The surface this binder covers is mostly helical. It takes in P8, L11, Q12, Q15, V18, E19, E22, D23, I30, L33, L36, R37 and V40 on the target's helices, V4, H5 and L6 on a strand, and the loop residues E26 and G27. Greasy residues such as L11, I30, L33 and L36 share this surface with acidic ones (E19, E22, D23) and the basic R37, so a binder meets both oily patches and charge.

The target is a plasmid stabilization system protein from Myxococcaceae, perhaps only one domain of it. The binder is a nanobody, a single antibody domain that makes contact mainly through three loops, CDR1, CDR2 and CDR3. Both chains are numbered sequentially from their first residue.

Structures and effects here are all computed, not measured: each effect rests on how a structure prediction model rates the interface.

Target: MSPVHLHPDALQEAQTTVEWYEDKREGLGIEFLAELRRSVEAISANPRVAPLWPGAQAKAAGIHRFHMERFPFVLPYVVVGEQVTLLAIAHERRRPMYWQRRALAASHH

Starting binder: QVQLQESGGGLVQPGGSLRLSCAASGSISSFSVVGWYRQDPGKGRELVALISIFGDTLYAGSVKGRFTISRDNAKNTVYLEMSSLKPEDTAVYYCNAIRNSRRRGAQRFWGQGTQVTVSS

In the starting model, the binder's L47, L50 and L58 cover the greasy patch around the target's L11, while I53 and F54 rest on I30. Two salt bridges, binder D56 to target R37 and binder R108 to target E19, add charge pairing. The starting binder is the first parent sequence, and a candidate replaces it only if it is predicted to do better.

## Candidate 1: R102S

Does R102S favour binding or disfavour it? R102 sits in CDR3 and has no steady contact with the target. The mutation swaps a long, positively charged side chain for a small polar one.

Prediction: Neither, it seems; the candidate rates about the same, and the parent sequence stays. S102 has no steady target contact either, which probably explains why so large a change in charge and size matters so little.

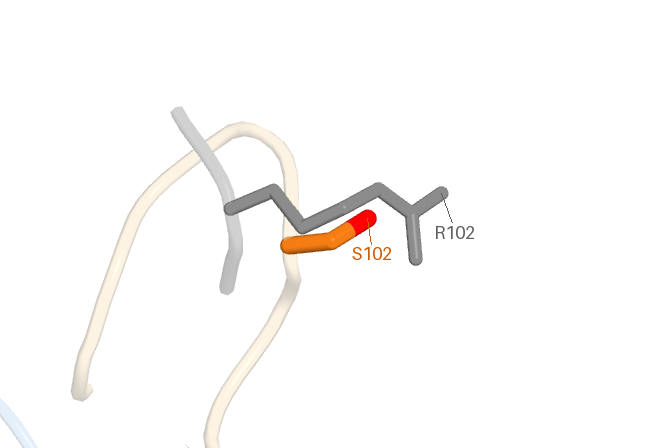
Close-up of R102S, with the old side chain in gray and the new one in orange; target residues would be blue, but none is close enough to be drawn. Here and below, any dashes link polar atoms that lie close in one sampled model; the description keeps to bonds found in a majority of the models.

## Candidate 2: S52Y

What does S52Y do to binding? S52 is a CDR2 residue that only grazes the target's I30 and L33. Tyrosine puts a large aromatic ring where a very small side chain was.

Prediction: It weakens binding, by a large margin, and the parent sequence is kept. The model finds no arrangement of the two proteins it can trust, so Y52 has no contacts to report. A likely reason is size: there may be too little room here for a ring.

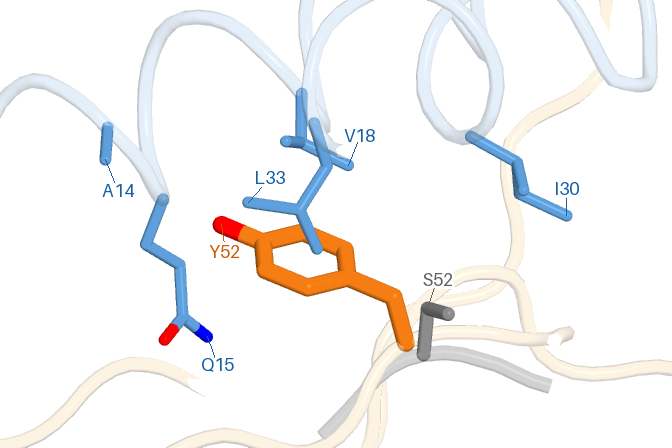
Close-up of S52Y, the variant laid onto the earlier design's pose, with target residues A14, Q15, V18, I30 and L33.

## Candidate 3: G35Y + I53N + L58W

After G35Y + I53N + L58W, does the binder bind the target more or less avidly? G35, in CDR1, has no steady target contact. In CDR2, I53 rests on I30, and L58 lies against L6, L11, L33 and L36. The mutations add a ring at 35, make 53 polar and enlarge 58.

Prediction: Less avidly, it seems, and by a wide margin; the parent sequence stays. The complex is not modelled with confidence, so the new contacts are unknown. Three mutations arrive together, and this candidate alone cannot say which does the harm.

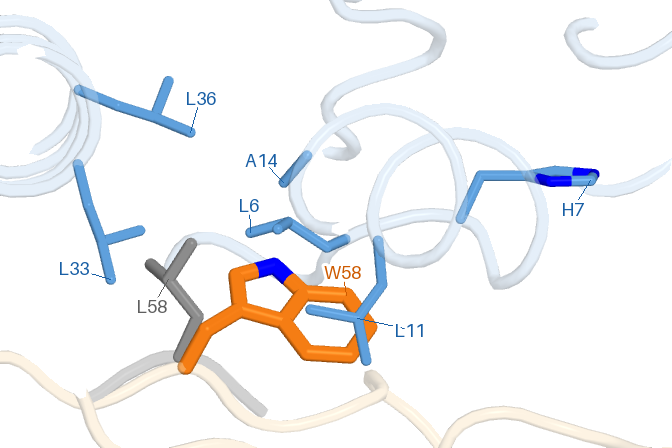
Close-up of L58W, the variant laid onto the earlier design's pose, with target residues L6, H7, L11, A14, L33 and L36.

## Candidate 4: L50S

We are deciding which designs to keep, so may I ask whether the L50S candidate should bind the target worse than the parent sequence? L50, in CDR2, packs against the target's L11 and Q15. Serine is smaller and polar.

Prediction: Yes, far worse, so the parent sequence remains. No dependable pose emerges, and S50's contacts cannot be read. The likely reason is the loss of a greasy side chain that covers L11, which a short polar one cannot replace.

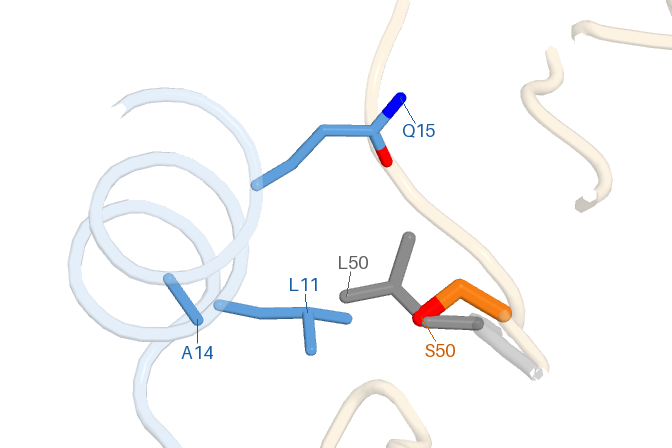
Close-up of L50S, the variant laid onto the earlier design's pose, with target residues L11, A14 and Q15.

## Candidate 5: S52L + F54K + R108G

Does S52L + F54K + R108G reduce binding to the target? S52 grazes I30 and L33, and its CDR2 neighbour F54 packs on I30. R108, in CDR3, forms a salt bridge with the target's E19. The mutations enlarge 52, put a positive charge at 54 and strip 108 of its side chain.

Prediction: Yes, it reduces it greatly, and the parent sequence is retained. The model offers no reliable placement. Glycine certainly cannot form the salt bridge to E19, but how the damage divides among the three mutations is unresolved.

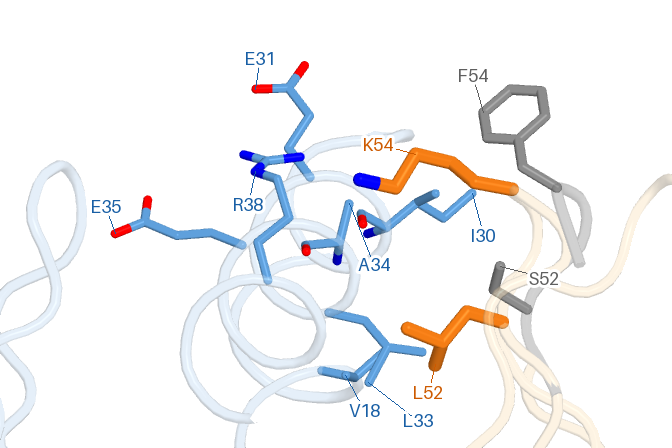
Close-up of S52L and F54K, the variant laid onto the earlier design's pose, with target residues V18, I30, E31, L33, A34, E35 and R38.

## Candidate 6: G35Q

If it isn't too much trouble, could you say whether G35Q is likely to hurt the interaction with the target? G35 belongs to CDR1 and makes no steady contact. Glycine has no side chain beyond a hydrogen, whereas glutamine's is long and polar.

Prediction: Yes, it likely hurts it badly; the parent sequence stands. The binding pose is no longer trustworthy, so Q35 has no contacts to describe. Since the glycine touches nothing steadily, the trouble is probably the added bulk rather than a lost contact.

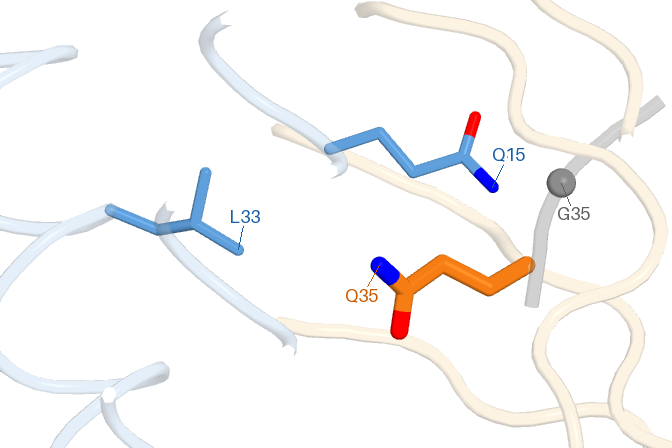
Close-up of G35Q, with target residues Q15 and L33.

## Candidate 7: I98E

Does I98E favour binding or disfavour it? I98, in CDR3, lies against the target's E19. The mutation replaces a greasy side chain with a negatively charged one.

Prediction: Disfavours it, strongly, and the parent sequence is unchanged. The model cannot settle on a pose, leaving E98's contacts unknown. Charge is the probable cause: a second negative group beside E19 should be repelled.

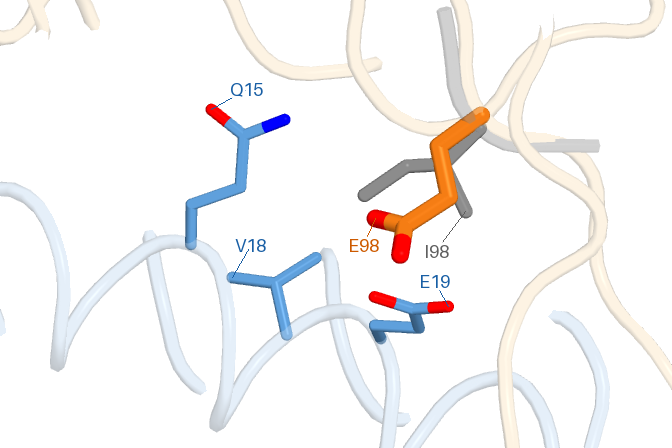
Close-up of I98E, the variant laid onto the earlier design's pose, with target residues Q15, V18 and E19.

## Candidate 8: S32Q

What does S32Q do to binding? S32, in CDR1, hydrogen-bonds to the target's E22 and packs on E22 and I30. Glutamine is also polar and uncharged, but longer.

Prediction: It strengthens binding, and S32Q joins the parent sequence. Q32 still packs on E22 and I30, although the hydrogen bond to E22 is absent from this model. Elsewhere, the binder's L50 now also reaches L33. That added greasy contact may contribute, but the contacts at 32 itself do not explain the gain.

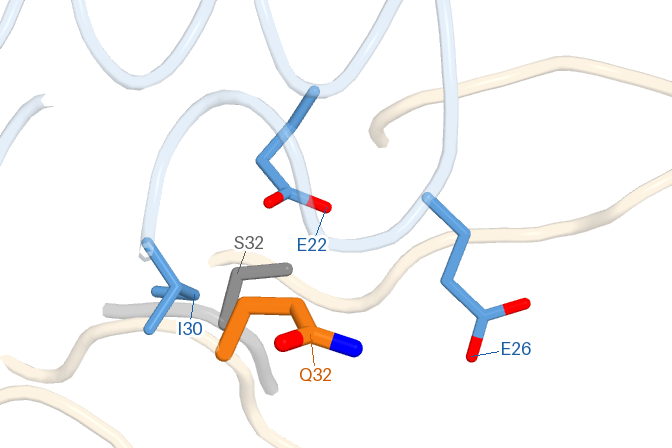
Close-up of S32Q, with target residues E22, E26 and I30.

## Candidate 9: D56Y + I98S + R108N

After D56Y + I98S + R108N, does the binder bind the target more or less avidly? D56, in CDR2, packs on A34 and R37 and forms a salt bridge with R37. In CDR3, I98 packs on E19, and R108 forms a salt bridge with that same residue.

Prediction: Less avidly, it seems, and much less; the parent sequence is kept. There is no credible pose from which to read new contacts. The mutations remove the charges behind both salt bridges as well as a greasy side chain, a plausible cause taken together, but their separate shares are unknown.

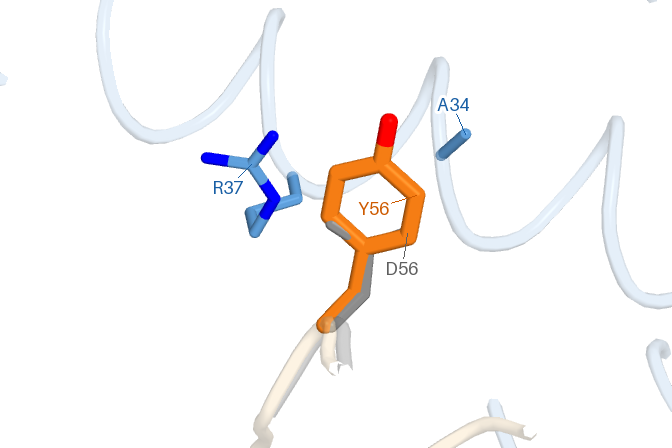
Close-up of D56Y, the variant laid onto the earlier design's pose, with target residues A34 and R37.

## Candidate 10: L50F

We are still choosing designs to keep, so should the L50F candidate bind the target worse than the parent sequence? L50 now packs on L11, Q15 and L33. Phenylalanine is greasy too, but larger and aromatic.

Prediction: Yes, worse, though not drastically so, and the parent sequence holds its place. F50 keeps all three contacts and adds A14, while D56 gains packing on L33 and R108 a hydrogen bond to Q15. The contact list therefore does not explain the loss; the ring's extra size may carry a cost that the list does not show.

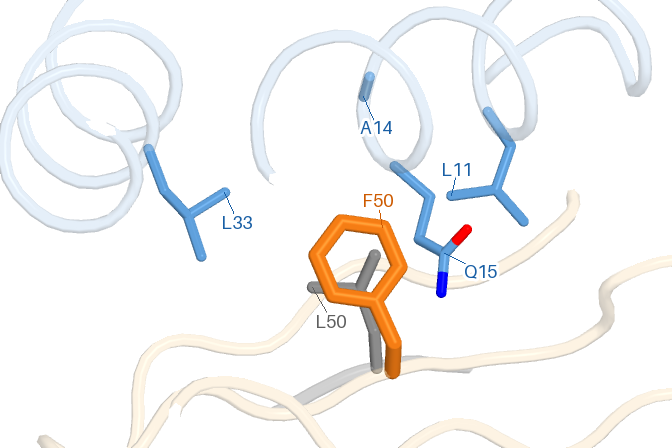
Close-up of L50F, with target residues L11, A14, Q15 and L33.

## Candidate 11: L50R + L58I + G105N

Does L50R + L58I + G105N reduce binding to the target? L50 packs on L11, Q15 and L33, and L58 on L6, L11, L33 and L36. G105, in CDR3, just grazes D23.

Prediction: Yes, it reduces it sharply, and the parent sequence continues. The model commits to no arrangement. Placing a positive charge against the greasy L11 and L33 is a likely problem, but the other two mutations cannot be cleared.

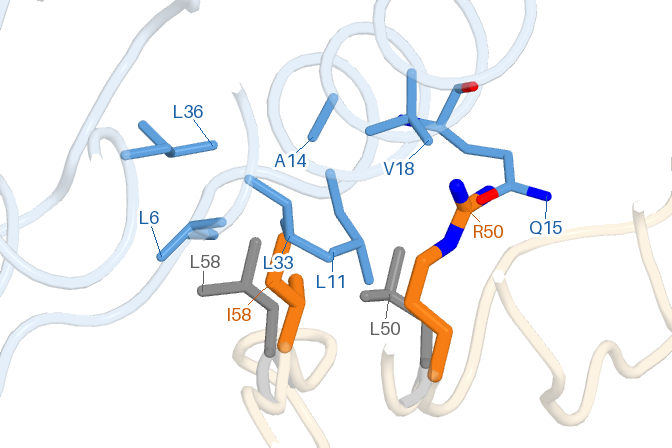
Close-up of L58I and L50R, the variant laid onto the earlier design's pose, with target residues L6, L11, A14, Q15, V18, L33 and L36.

## Candidate 12: F54Y

Might I trouble you to say whether F54Y is likely to hurt the interaction with the target? F54, in CDR2, packs on I30. Tyrosine is much the same ring with a hydroxyl group added.

Prediction: No, the interaction probably stays about the same, and the parent sequence is not replaced. Y54 packs on I30 just as F54 does, and the close similarity of the two side chains probably accounts for the result.

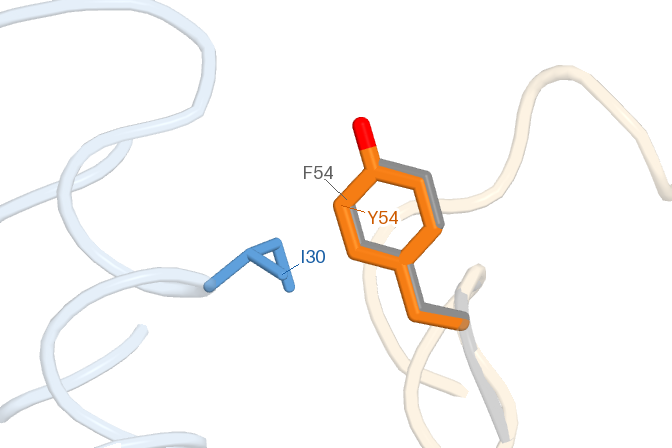
Close-up of F54Y, with target residue I30.

## Candidate 13: I53Y

Does I53Y favour binding or disfavour it? I53, also in CDR2, packs on I30. Tyrosine is bulkier, aromatic and partly polar.

Prediction: Disfavours it, plainly but not severely, and the parent sequence stays. Y53 only brushes I30. The weaker contact suggests that a compact greasy side chain suits this spot better than a larger ring.

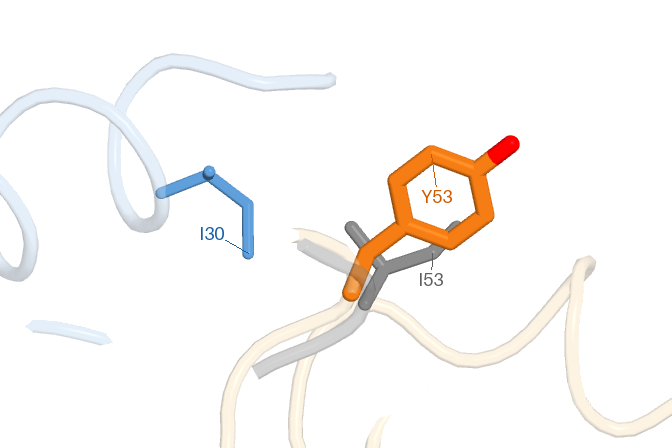
Close-up of I53Y, with target residue I30.

## Candidate 14: S52Y

What does S52Y do to binding now that Q32 is in place? In the current model S52 packs on I30 rather than merely grazing it. The mutation is the same as before: a small side chain becomes a large ring.

Prediction: It weakens binding, again by a large margin, and the parent sequence remains. Once more no pose can be relied on, so Y52's contacts are unknown. The repeat supports the idea that position 52 has little space for bulk, whichever residue occupies 32.

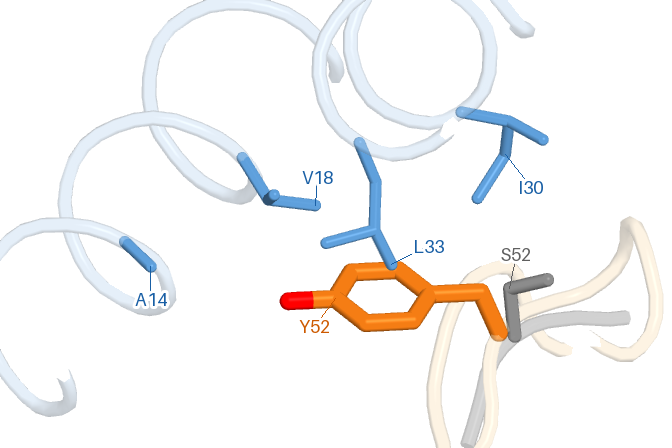
Close-up of S52Y, the variant laid onto the earlier design's pose, with target residues A14, V18, I30 and L33.

## Candidate 15: F54D

After F54D, does the binder bind the target more or less avidly? F54 packs on I30. Aspartate is smaller and negatively charged, a far bigger change in chemistry than tyrosine.

Prediction: More avidly, it seems, and F54D joins S32Q in the parent sequence. D54 is still listed as packing on I30, so the contacts do not explain the gain. They do suggest that an aromatic ring is not needed here.

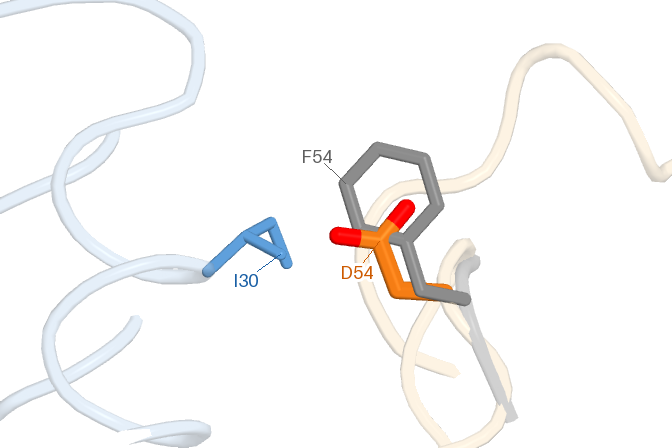
Close-up of F54D, with target residue I30.

## Candidate 16: Q32S

We have another design to keep or drop: should the Q32S candidate bind the target worse than the parent sequence? Q32 now hydrogen-bonds to E22 and packs on E22 and I30. The mutation restores the original serine while D54 stays.

Prediction: Yes, worse, so Q32 is retained. S32 keeps the hydrogen bond and the packing on E22 but loses I30. Serine's smaller size probably explains that lost contact, and glutamine is now favoured over serine in both backgrounds.

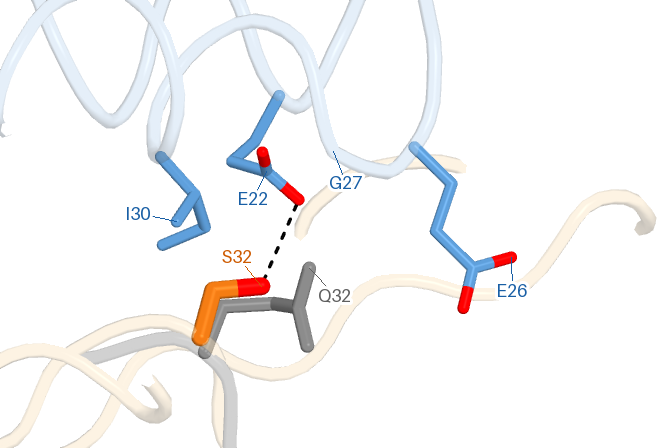
Close-up of Q32S, with target residues E22, E26, G27 and I30.

## Candidate 17: S30P + T57A + L58W

Does S30P + T57A + L58W reduce binding to the target? S30, in CDR1, and T57, in CDR2, have no steady target contacts. L58 packs on L6, L11, L33 and L36.

Prediction: No, it increases it, and all three mutations enter the parent sequence. W58 packs on L6, L33, L36, R37 and V40, giving up L11. The backbone of A57 hydrogen-bonds to R37, while P30 still touches nothing steadily. Some contacts disappear: Q32 and D54 no longer pack on I30, nor L50 on L33. Tryptophan's broad greasy surface may help, but the three mutations are not tested apart.

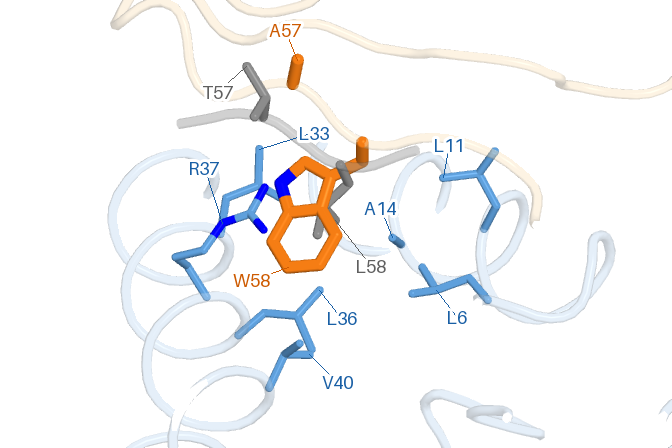
Close-up of L58W and T57A, with target residues L6, L11, A14, L33, L36, R37 and V40.

## The best design

The last parent sequence is the best overall. It carries S30P, S32Q, F54D, T57A and L58W, and is predicted to bind far better than the starting binder, with a confidently modelled interface.

Final binder: QVQLQESGGGLVQPGGSLRLSCAASGSISPFQVVGWYRQDPGKGRELVALISIDGDAWYAGSVKGRFTISRDNAKNTVYLEMSSLKPEDTAVYYCNAIRNSRRRGAQRFWGQGTQVTVSS

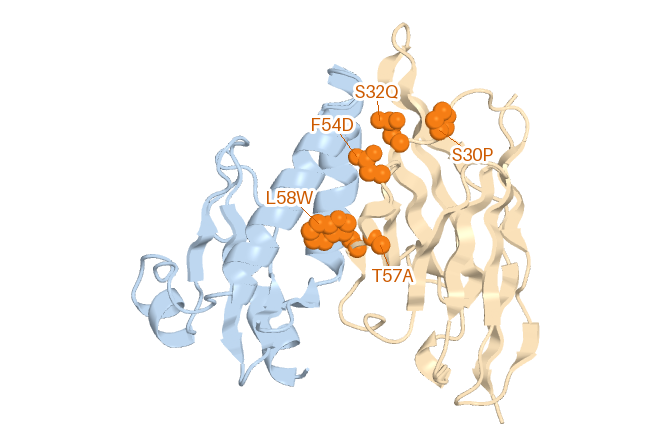
The whole final complex, with the target in pale blue, the binder in pale orange and the side chains that differ from the start as orange spheres.

## What this target wants from a binder

The predictions favour a greasy centre. Leucine at 50, against L11 and Q15, does better than serine or phenylalanine. Isoleucine at 53, on I30, does better than tyrosine. At 98, beside E19, isoleucine is strongly preferred to glutamate. Tryptophan at 58 looks promising over L6, L33, L36 and V40, but it succeeds only alongside P30 and A57, and fails in company with Y35 and N53.

Around this centre, polar and charged partners matter. Glutamine at 32, facing E22, is favoured over serine each time they are compared. Aspartate at 54 is favoured over phenylalanine, for reasons the contacts leave open. Keeping D56 opposite R37 and R108 opposite E19 is sensible, though their loss is modelled only in groups of mutations.

What to avoid is mainly bulk in tight places and charge in the wrong ones. Position 52 is best kept small, since tyrosine fails there twice, and position 35 is best left as glycine. A negative charge at 98 is disfavoured, and a positive one at 50 is suspect. R102, which touches nothing steadily, appears free to change to serine.